Minibinder substitutions against a Rhabditida Cu-Zn superoxide dismutase

A tryptophan on an exposed β-strand, with an arginine two residues away on either side, marked the site on the target, a Cu-Zn superoxide dismutase from Rhabditida. All structures and binding effects described here were computational predictions, and none was measured.

Target sequence: MIFFGTVALLLISSFDAVESQRAVAVLRGNGGLNGTVWFLPSQQGGRITVKADIRGLRPNARHGFHIHQLGDLTNGCTSAGPHYNPAGNTHGGPSDTVRHVGDLGNIQANSLGVARFWLRDNLVMTGGMQSIIGRAVVLHANVDDLGRGTGAQREESLRTGNAGARIACGVIGIAS

Starting binder, 66 residues: MKFKTFEELQFAFNEQAEEVFEEKGFSEEVIILLVEKFFDLMDENDIPKNGILYVDEDGFKISDLL

Co-folded model of the target and the binder:
């Protein structure tokens, strides 16, 4: 009779092992716009906490906030490519079933032009085949309409949310 | 106690967060613990909404995504 206890335990351990890789992007933009965006996986897995502190924003303004496919900043934020969208979906909000993985919605600046926030996301990962490490965070000039644009704006709404120009970005790197 | 909606959890949690800050102080370490607890409660209660928490010039408050 062959004992399989050790093999069964290793398989169970592999199944329970969750990558807990922390990541960070340092945002840079024009006119003193700057910030940090941390990606903090939960210990249980299945979610990520995004912690951000972004300064130099227009007071009270809202901005589209996304992960873009490429950490390529050789042509400013433009070279970062489209929203990170490994599933081939249309653009949505972070709570929509149909969305890009990179679709993190909007952030809000306070009266001092500062956005300090924590958000939860269930699609963004720092491990595995769909890891965001090496990609880019991009902040947009305008409000993301979350894929809800109509009329002449509908086609662009389903691609970008009509969020407009890229005003700050940073590559997502491994953090301790 | 079970919460069925984000709004139910949000209201209860904001009240208790103020008490925690009065007792333990207003610091980033306490904020992170409260944020993680809020997100754990969302997961435990099967609340599917991705939530956002803002810290503004007047203090800590949980709010929806805009």
């Amino acid at each position: 009779m062959i004992f399989f206890g050790t093999v069964a335990l290793l398989l169970i351990s592999s199944f329970d092992a969750v990558e807990s890789q922390r990541a960070v992007a340092v945002l840079r933009g024009n006119g003193g716009l700057n910030g940090t965006v941390w990606f903090l996986p939960s210990q249980q897995g299945g979610r990520i906490t995004v912690k951000a502190d972004i300064r130099g924003l227009r007071p009270n303004a809202r901005h589209g906030f996304h992960i873009h496919q490429l950490g390529d900043l050789t042509n400013g934020c433009t070279s970062a490519g489209p929203h990170y969208n490994p599933a081939g979906n249309t653009h949505g909000g972070p709570s929509d079933t149909v969305r890009h993985v990179g679709d993190l919605g909007n952030i809000q600046a306070n009266s001092l032009g500062v956005a300090r926030f924590w958000l939860r996301d269930n699609l963004v990962m720092t491990g595995g085949m769909q890891s965001i490490i090496g990609r880019a965070v991009v902040l947009h000039a305008n409000v993301d309409d979350l894929g809800r644009g109509t009329g002449a704006q509908r086609e662009e709404s389903l691609r970008t949310g009509n969020a407009g120009a890229r005003i700050a970005c940073g590559v997502i790197g491994i953090a301790s | 106690m079970k919460f069925k909606t984000f709004e139910e959890l949000q209201f209860a949690f904001n009240e208790q967060a103020e008490e925690v800050f009065e007792e333990k102080g207003f610091s980033e370490e306490v904020i992170i613990l409260l944020v993680e607890k809020f997100f754990d409660l969302m997961d435990e209660n099967d609340i599917p909404k991705n939530g956002i928490l803002y810290v503004d010039e007047d203090g800590f408050k949980i709010s929806d995504l805009l």

In the starting model, the binder's first strand paired with the target strand carrying Arg116, Trp118 and Arg120. The binder's second helix laid Ile31, Val35 and Phe39 over that strand, with Glu28 and Asp43 forming salt bridges at either end. At each step, a script made substitutions in the best binder so far, called the incumbent.

Step 1. The substitutions p.Gly51Ala/p.Val55Ile both fell in the binder's first strand. Gly51 had grazed target residues 118 to 120, while Val55 had shared a main-chain hydrogen bond with target Arg116 and rested on Trp118. Computed against the incumbent, the pair was negative for binding. Ile55 kept valine's contacts and added packing against target Arg116, and binder Asp40 gained a salt bridge to Arg120. However, Ala51 held no lasting contact and binder Leu65 left target Pro94. The starting design stayed.

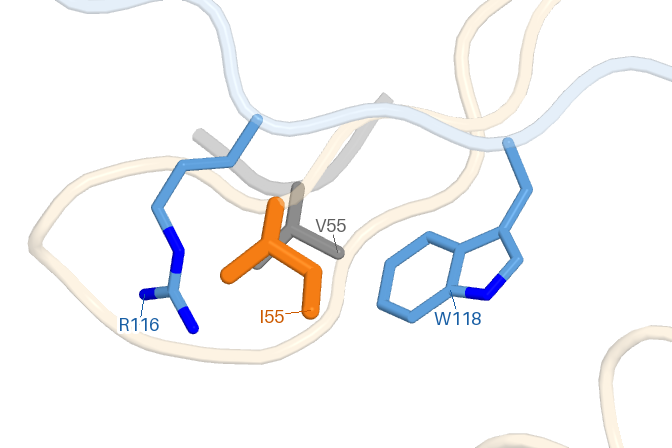
Binder p.Val55Ile beside target Arg116 and Trp118, with the old side chain gray, the new one orange and target residues blue. These views use one predicted model apiece and draw its polar contacts as dashes; a bond that most other predictions lack is treated as absent in the text.

Step 2. Next came p.Asn50Lys/p.Val55Ile. Binder Asn50 had hydrogen-bonded to the target loop at Pro94 and Ser95, and Val55 had met target Arg116 and Trp118. The pair was evaluated for its effect on binding, and the predicted call was strongly unfavorable. The variant could not be placed reliably on the target, so no contacts were available to explain the loss. It was dropped.

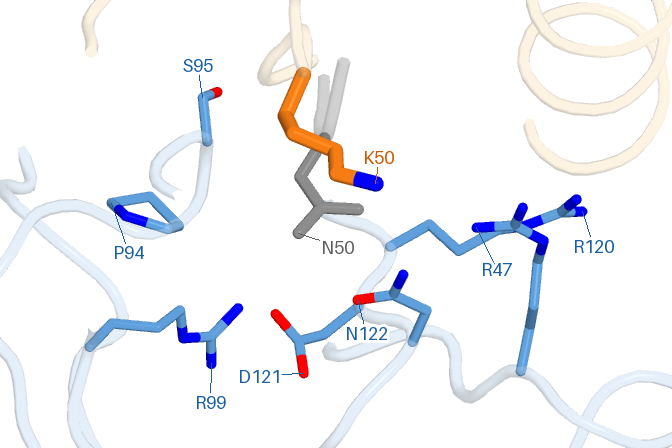
Binder p.Asn50Lys with nearby target residues, including Pro94, Ser95, Arg99 and Asp121.

Step 3. In p.Glu29Asp/p.Asn50Lys/p.Val55Ile, the same pair was joined by a shorter acid in the second helix, where Glu29 had made no regular target contact. With all three in place, the binder was predicted to underperform the incumbent. The deficit was smaller than in step 2, but the placement was again uncertain, which made any benefit from Asp29 doubtful. The starting design remained.

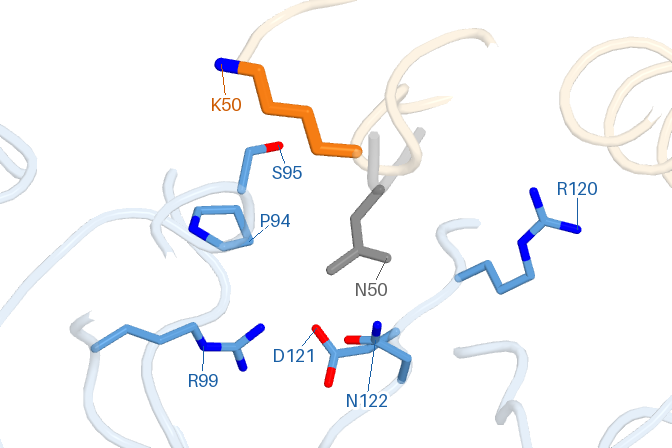
Binder p.Asn50Lys among target Pro94, Ser95, Arg99, Arg120, Asp121 and Asn122.

Step 4. The combination p.Asn50Lys/p.Gly51Ala/p.Val55Ile replaced the asparagine at target Pro94 and Ser95, the glycine skimming residues 118 to 120, and the valine on Arg116 and Trp118. By computation, this mutant should bind far more avidly than the incumbent, and it took over that role. Lys50 kept the loop hydrogen bonds and added a salt bridge to target Asp121 and a hydrogen bond to Asn122, despite the like charge of Arg99 nearby. Binder Asp40 paired with target Arg120, and Leu66 replaced Leu65 on Pro94. Ala51 itself touched the target only lightly. Since neither Lys50 nor Ala51 had helped without the other, alanine may have stiffened the strand so that lysine could reach its partners.

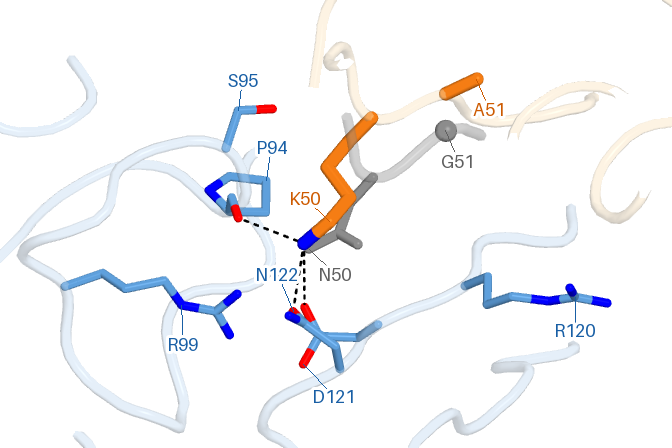
Binder p.Asn50Lys/p.Gly51Ala near target Pro94, Ser95, Arg99, Asp121 and Asn122.

Step 5. Before p.Phe39Gln/p.Ile55Leu, binder Phe39 had covered target Trp118, Leu119 and Arg120, and Ile55 had lain along Arg116 and Trp118. Computed against the incumbent, the outcome was strongly negative for binding, and the pair was discarded. Leu55 reproduced the isoleucine's contacts, but Gln39 held none, and binder Lys50 lost its hydrogen bonds to target Pro94 and Asn122. New contacts from binder Glu28 and Val35 did not compensate. Losing the aromatic ring seemed the likelier cause, though it was not isolated.

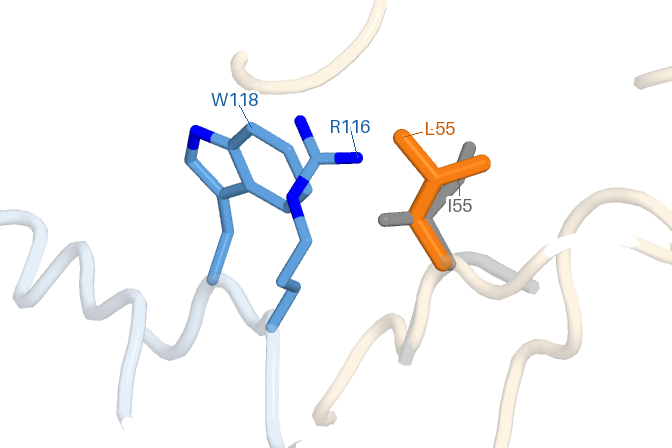
Binder p.Ile55Leu next to target Arg116 and Trp118.

Step 6. The substitution p.Glu23Lys reversed a charge in the binder's first helix, where the glutamate had no persistent target contact. Its effect on binding was evaluated, and the computed call was strongly unfavorable. Lys23 also stayed clear of the target, and the only contact lost was binder Leu66 on target Pro94, which hardly explained so large an effect. Extra positive charge may have suited this arginine-rich site poorly, or disturbed the helix. Glu23 was retained.

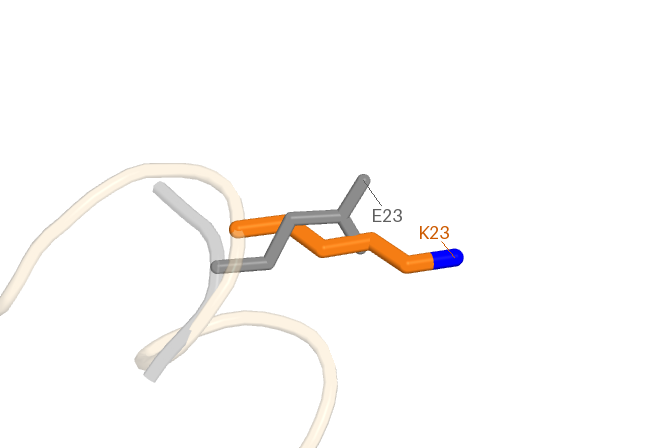
Binder p.Glu23Lys, with the old binder laid onto the new pose and no target residue close enough to draw.

Step 7. On its own, p.Phe39Lys exchanged the ring lying over target Trp118, Leu119 and Arg120 for a flexible cation. With it in place, the binder fell far short of the incumbent in the prediction and had no dependable binding mode. Lysine would have removed a broad hydrophobic face and put positive charge beside target Arg120. Together with step 5, this suggested that the position needed a nonpolar side chain, and Phe39 stayed.

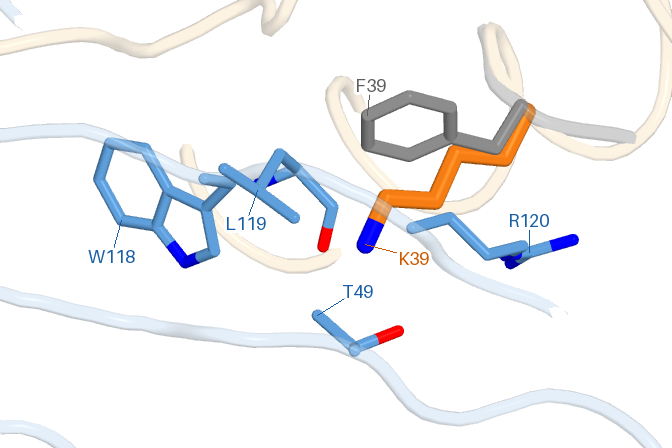
Binder p.Phe39Lys, laid onto the earlier design's pose, with target Thr49, Trp118, Leu119 and Arg120.

Step 8. The substitution p.Phe60Leu lay in the binder's second strand, where the phenylalanine had not consistently touched the target. The mutant was expected to bind much less avidly than the incumbent and was set aside. Leu60 brushed target Trp118 and binder Asp43 packed against Arg47, while Lys50 lost its hydrogen bond to target Ser95. The larger ring may have supported the binder's own core behind the interface.

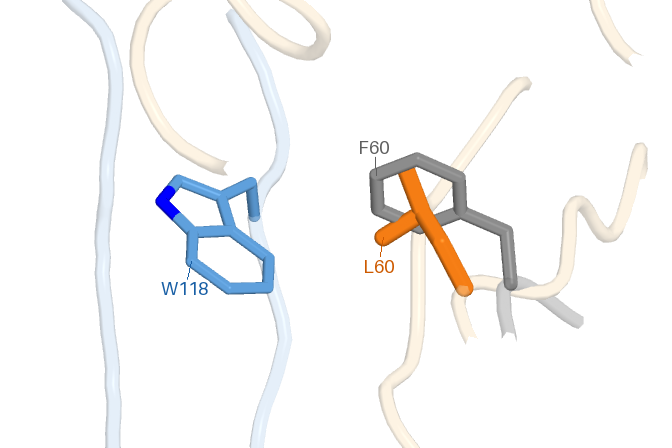
Binder p.Phe60Leu near target Trp118.

Step 9. Near the binder's N-terminus, p.Thr5Ser removed a methyl group from a loop residue with no stable target contact. Computed against the incumbent, it was negative for binding. Ser5 made no contact either, and the unchanged interface offered no explanation. Thr5 was kept.

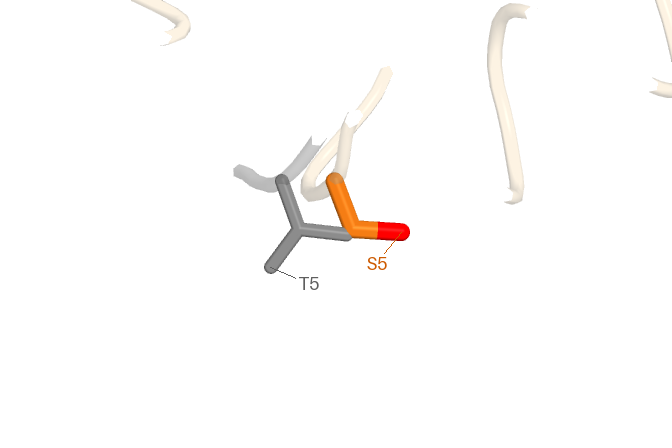
Binder p.Thr5Ser, with no target residue near enough to draw.

Step 10. Three binder positions changed in p.Lys49Arg/p.Lys50Asp/p.Ile55Ala. Lys49 had grazed target Ser95, Lys50 had linked Pro94 and Ser95 with Asp121 and Asn122, and Ile55 had leaned on Arg116 and Trp118. On evaluation, the predicted call for binding was strongly unfavorable, and no trustworthy complex emerged. Asp50 would have faced target Asp121 with a like charge, and Ala55 would have covered less of Trp118, but the effects could not be separated. None was kept.

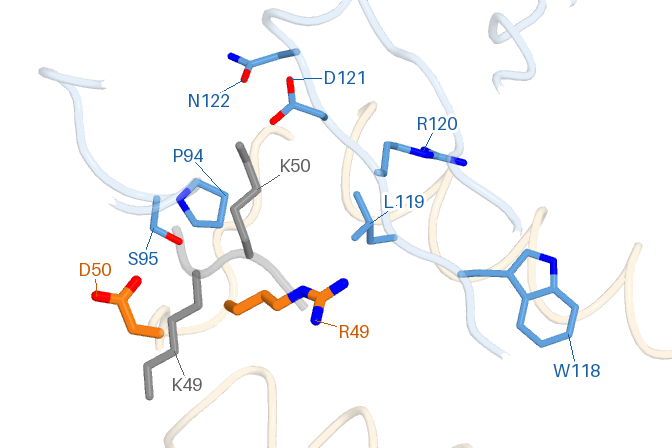
Binder p.Lys49Arg/p.Lys50Asp, laid onto the earlier design's pose, near target Pro94, Ser95, Asp121 and Asn122.

Step 11. The pair p.Lys50Arg/p.Leu66Glu altered the lysine bridging to target Asp121 and the terminal leucine resting on Pro94. With both in place, the modelled binder underperformed the incumbent by a wide margin and was rejected. Arg50 still held target Pro94 and Ser95 and remained near Arg99, but engaged neither Asp121 nor Asn122. Glu66 only skimmed target Arg62, leaving Pro94 to binder Leu65. Positive charge alone seemed insufficient at position 50, although the lost leucine may have contributed.

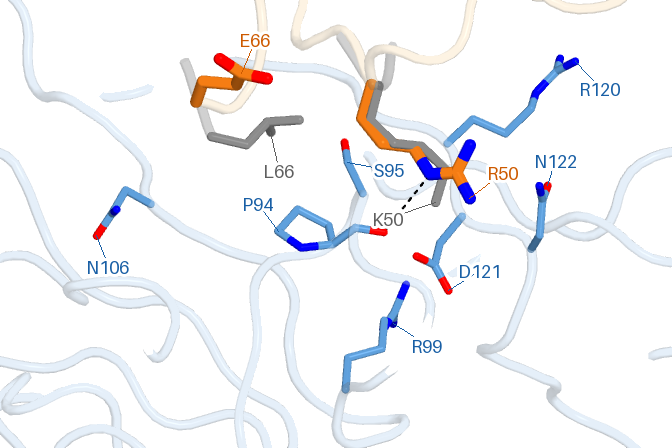
Binder p.Lys50Arg/p.Leu66Glu with target residues including Pro94, Arg99, Asn106 and Asp121.

Step 12. Before p.Glu36Ile/p.Phe39Tyr/p.Ile52Glu, binder Glu36 had formed a salt bridge with target Arg120, Phe39 had covered residues 118 to 120, and Ile52 had nestled against Phe117 and Leu119. In the calculation, the mutant should bind far less avidly than the incumbent, and its position on the target was unresolved. Removing a salt bridge and pushing an acid into a hydrophobic patch could each have hurt, so tyrosine could not be judged separately. The incumbent stood.

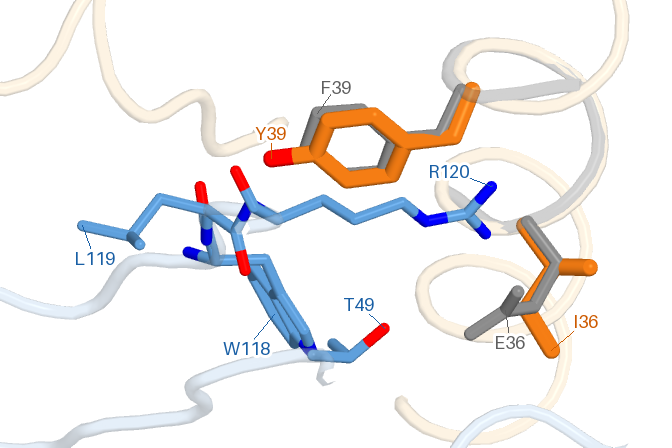
Binder p.Glu36Ile/p.Phe39Tyr, laid onto the earlier design's pose, with target Thr49, Trp118, Leu119 and Arg120.

Step 13. The reversion p.Ile55Val shortened the binder side chain lying on target Arg116 and Trp118. Computed against the incumbent, it was about flat for binding. Val55 kept the main-chain hydrogen bond and the Trp118 contact, losing only the packing on Arg116. Either β-branched residue appeared adequate, which pointed to Lys50 and Ala51 together as the source of the gain in step 4. Ile55 was carried forward.

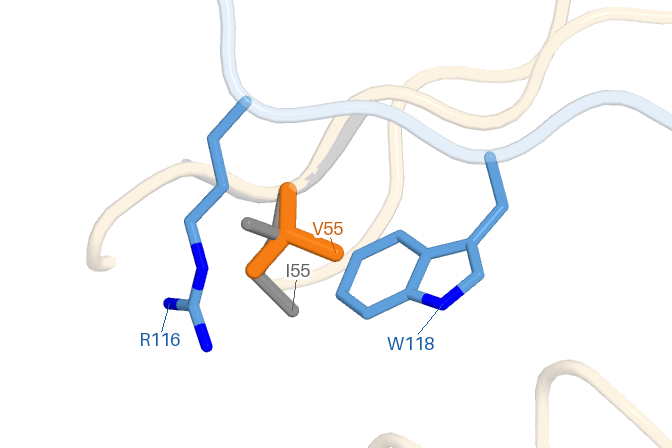
Binder p.Ile55Val against target Arg116 and Trp118.

Step 14. In p.Lys50Asn/p.Ile55Glu, the binder exchanged the lysine reaching target Asp121 and Asn122 and the isoleucine on Arg116 and Trp118. The pair was evaluated for binding, and the modelled call was strongly unfavorable. The binder shifted, both new residues made only glancing contacts, and Leu66 left target Pro94. Asn50 had already fared poorly beside Ala51 in step 1, and Glu55 formed no salt bridge with target Arg116, perhaps because the position suited hydrophobic packing better. Both were dropped.

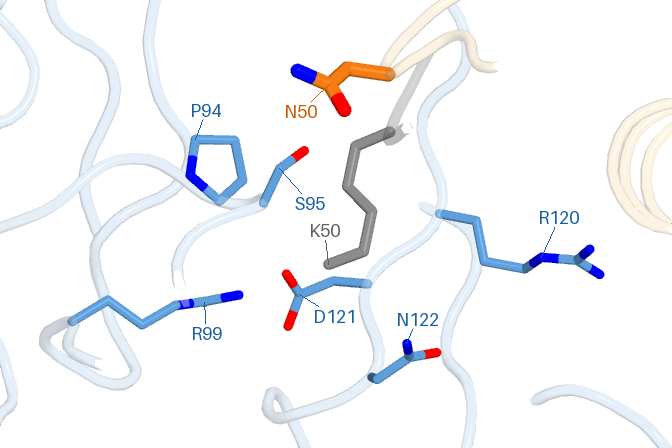
Binder p.Lys50Asn with target Pro94, Ser95, Arg99, Arg120, Asp121 and Asn122.

Step 15. The substitutions p.Gln10Lys/p.Glu29Asp fell in the binder's first and second helices, at residues without regular target contacts. With them in place, the binder was predicted to outperform the incumbent, and it became the new one. Neither new side chain engaged the target, and binder Lys50 lost its hydrogen bond to target Ser95. The contacts did not account for the gain, and neither substitution could take the credit alone. Adding a lysine was evidently not always harmful.

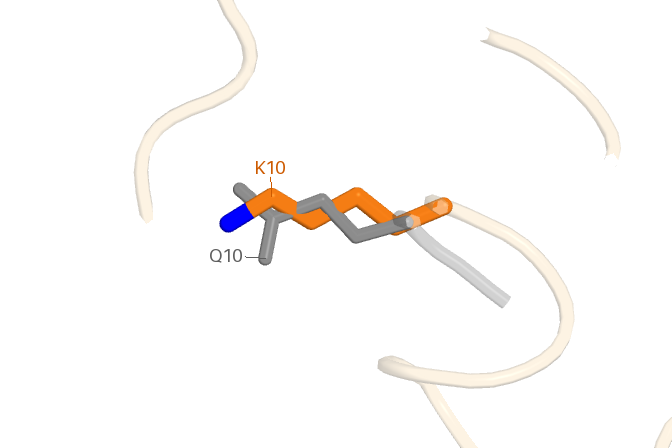
Binder p.Gln10Lys, with no target residue within drawing distance.

Step 16. In the binder's second strand, p.Asp64Glu lengthened an acid that had held no lasting target contact. According to the model, the mutant should bind more avidly than the incumbent, and it was adopted. Glu64 stayed off the target, but binder Leu65 now packed against target Leu119, and Leu66 formed a main-chain hydrogen bond with Asn106. Binder Lys50 stopped packing on target Ser95. Glutamate, generally more at home in strands than aspartate, may have helped the tail settle against the target.

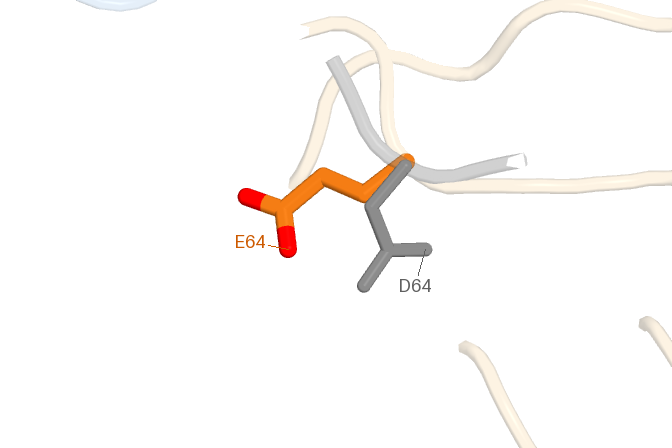
Binder p.Asp64Glu, with no target residue close enough to be shown.

Step 17. Before p.Glu28Gly/p.Leu53Ser/p.Leu66Ile, binder Glu28 had formed a salt bridge with target Arg116, Leu53 had paired its main chain with Trp118, and Leu66 had hydrogen-bonded to Asn106. Computed against the incumbent, the set was strongly negative for binding and gave no credible docked arrangement. Glycine would have removed the salt bridge and loosened the helix, and serine may have weakened the pairing strand. No single cause was isolated, and none of the three was kept.

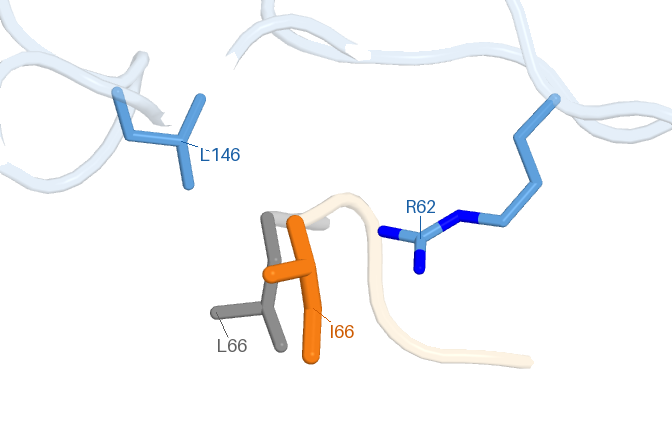
Binder p.Leu66Ile with target Arg62 and Leu146.

Step 18. The set p.Val35Ala/p.Ile52Ala/p.Leu53His changed binder residues that had packed against target Trp118, packed against Phe117, and paired with the Trp118 main chain, respectively. Its effect on binding was evaluated, and the predicted call was strongly unfavorable. The binder's placement was uncertain. Thinner hydrophobic cover on both faces of the target strand was a plausible cause, though His53 may have shared the blame. The incumbent was retained.

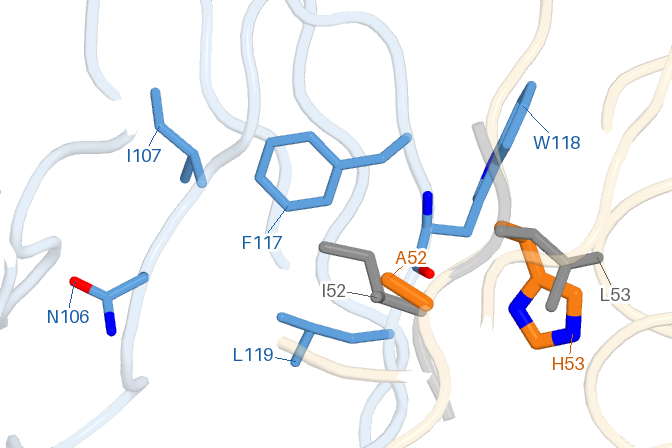
Binder p.Ile52Ala/p.Leu53His with target Asn106, Ile107, Phe117, Trp118 and Leu119.

The best design was the incumbent from step 16, carrying p.Gln10Lys/p.Glu29Asp/p.Asn50Lys/p.Gly51Ala/p.Val55Ile/p.Asp64Glu. It was predicted to bind far better than the starting design, with a confidently modelled interface.

Final binder: MKFKTFEELKFAFNEQAEEVFEEKGFSEDVIILLVEKFFDLMDENDIPKKAILYIDEDGFKISELL

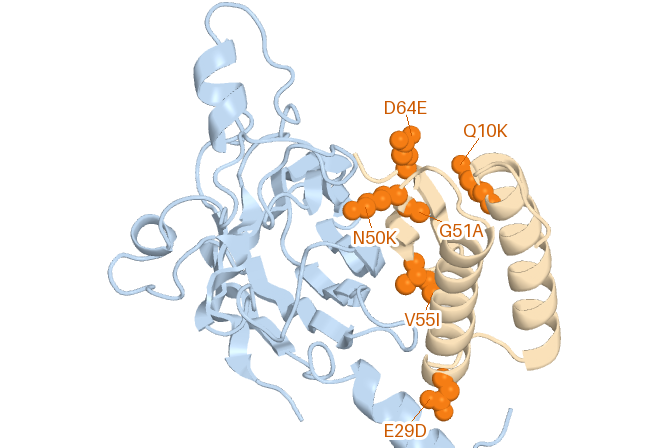
The whole final complex, with the target pale blue, the binder pale orange and side chains that differ from the start shown as orange spheres.

Overall, the predictions favored a binder that extended the target's sheet, with binder residues 53 and 55 pairing with the main chain of target Trp118 and Arg116. Hydrophobic side chains covered both faces of that strand: binder Ile31, Val35, Phe39 and isoleucine or valine at 55 on target Trp118, and binder Ile52 and Tyr54 on target Phe117. Acids ringed this patch, with binder Glu28 facing target Arg116, Glu36 and Asp40 facing Arg120, and Asp43 facing both Arg47 and Arg120. At the strand's start, the models preferred binder Lys50 together with Ala51, the lysine reaching target Asp121 and Asn122. Glu64 favored a tail with Leu65 on target Pro94 and Leu119, and Leu66 bonded to Asn106.

The predictions argued against lysine at binder position 39. They also disfavored replacing Lys50, removing the rim acids, or putting small or polar residues into the hydrophobic patch, although those changes were made only in combinations. Binder Thr5, Glu23 and Phe60 were best left alone and Lys10 with Asp29 was preferred, so residues without direct target contacts also mattered to predicted binding.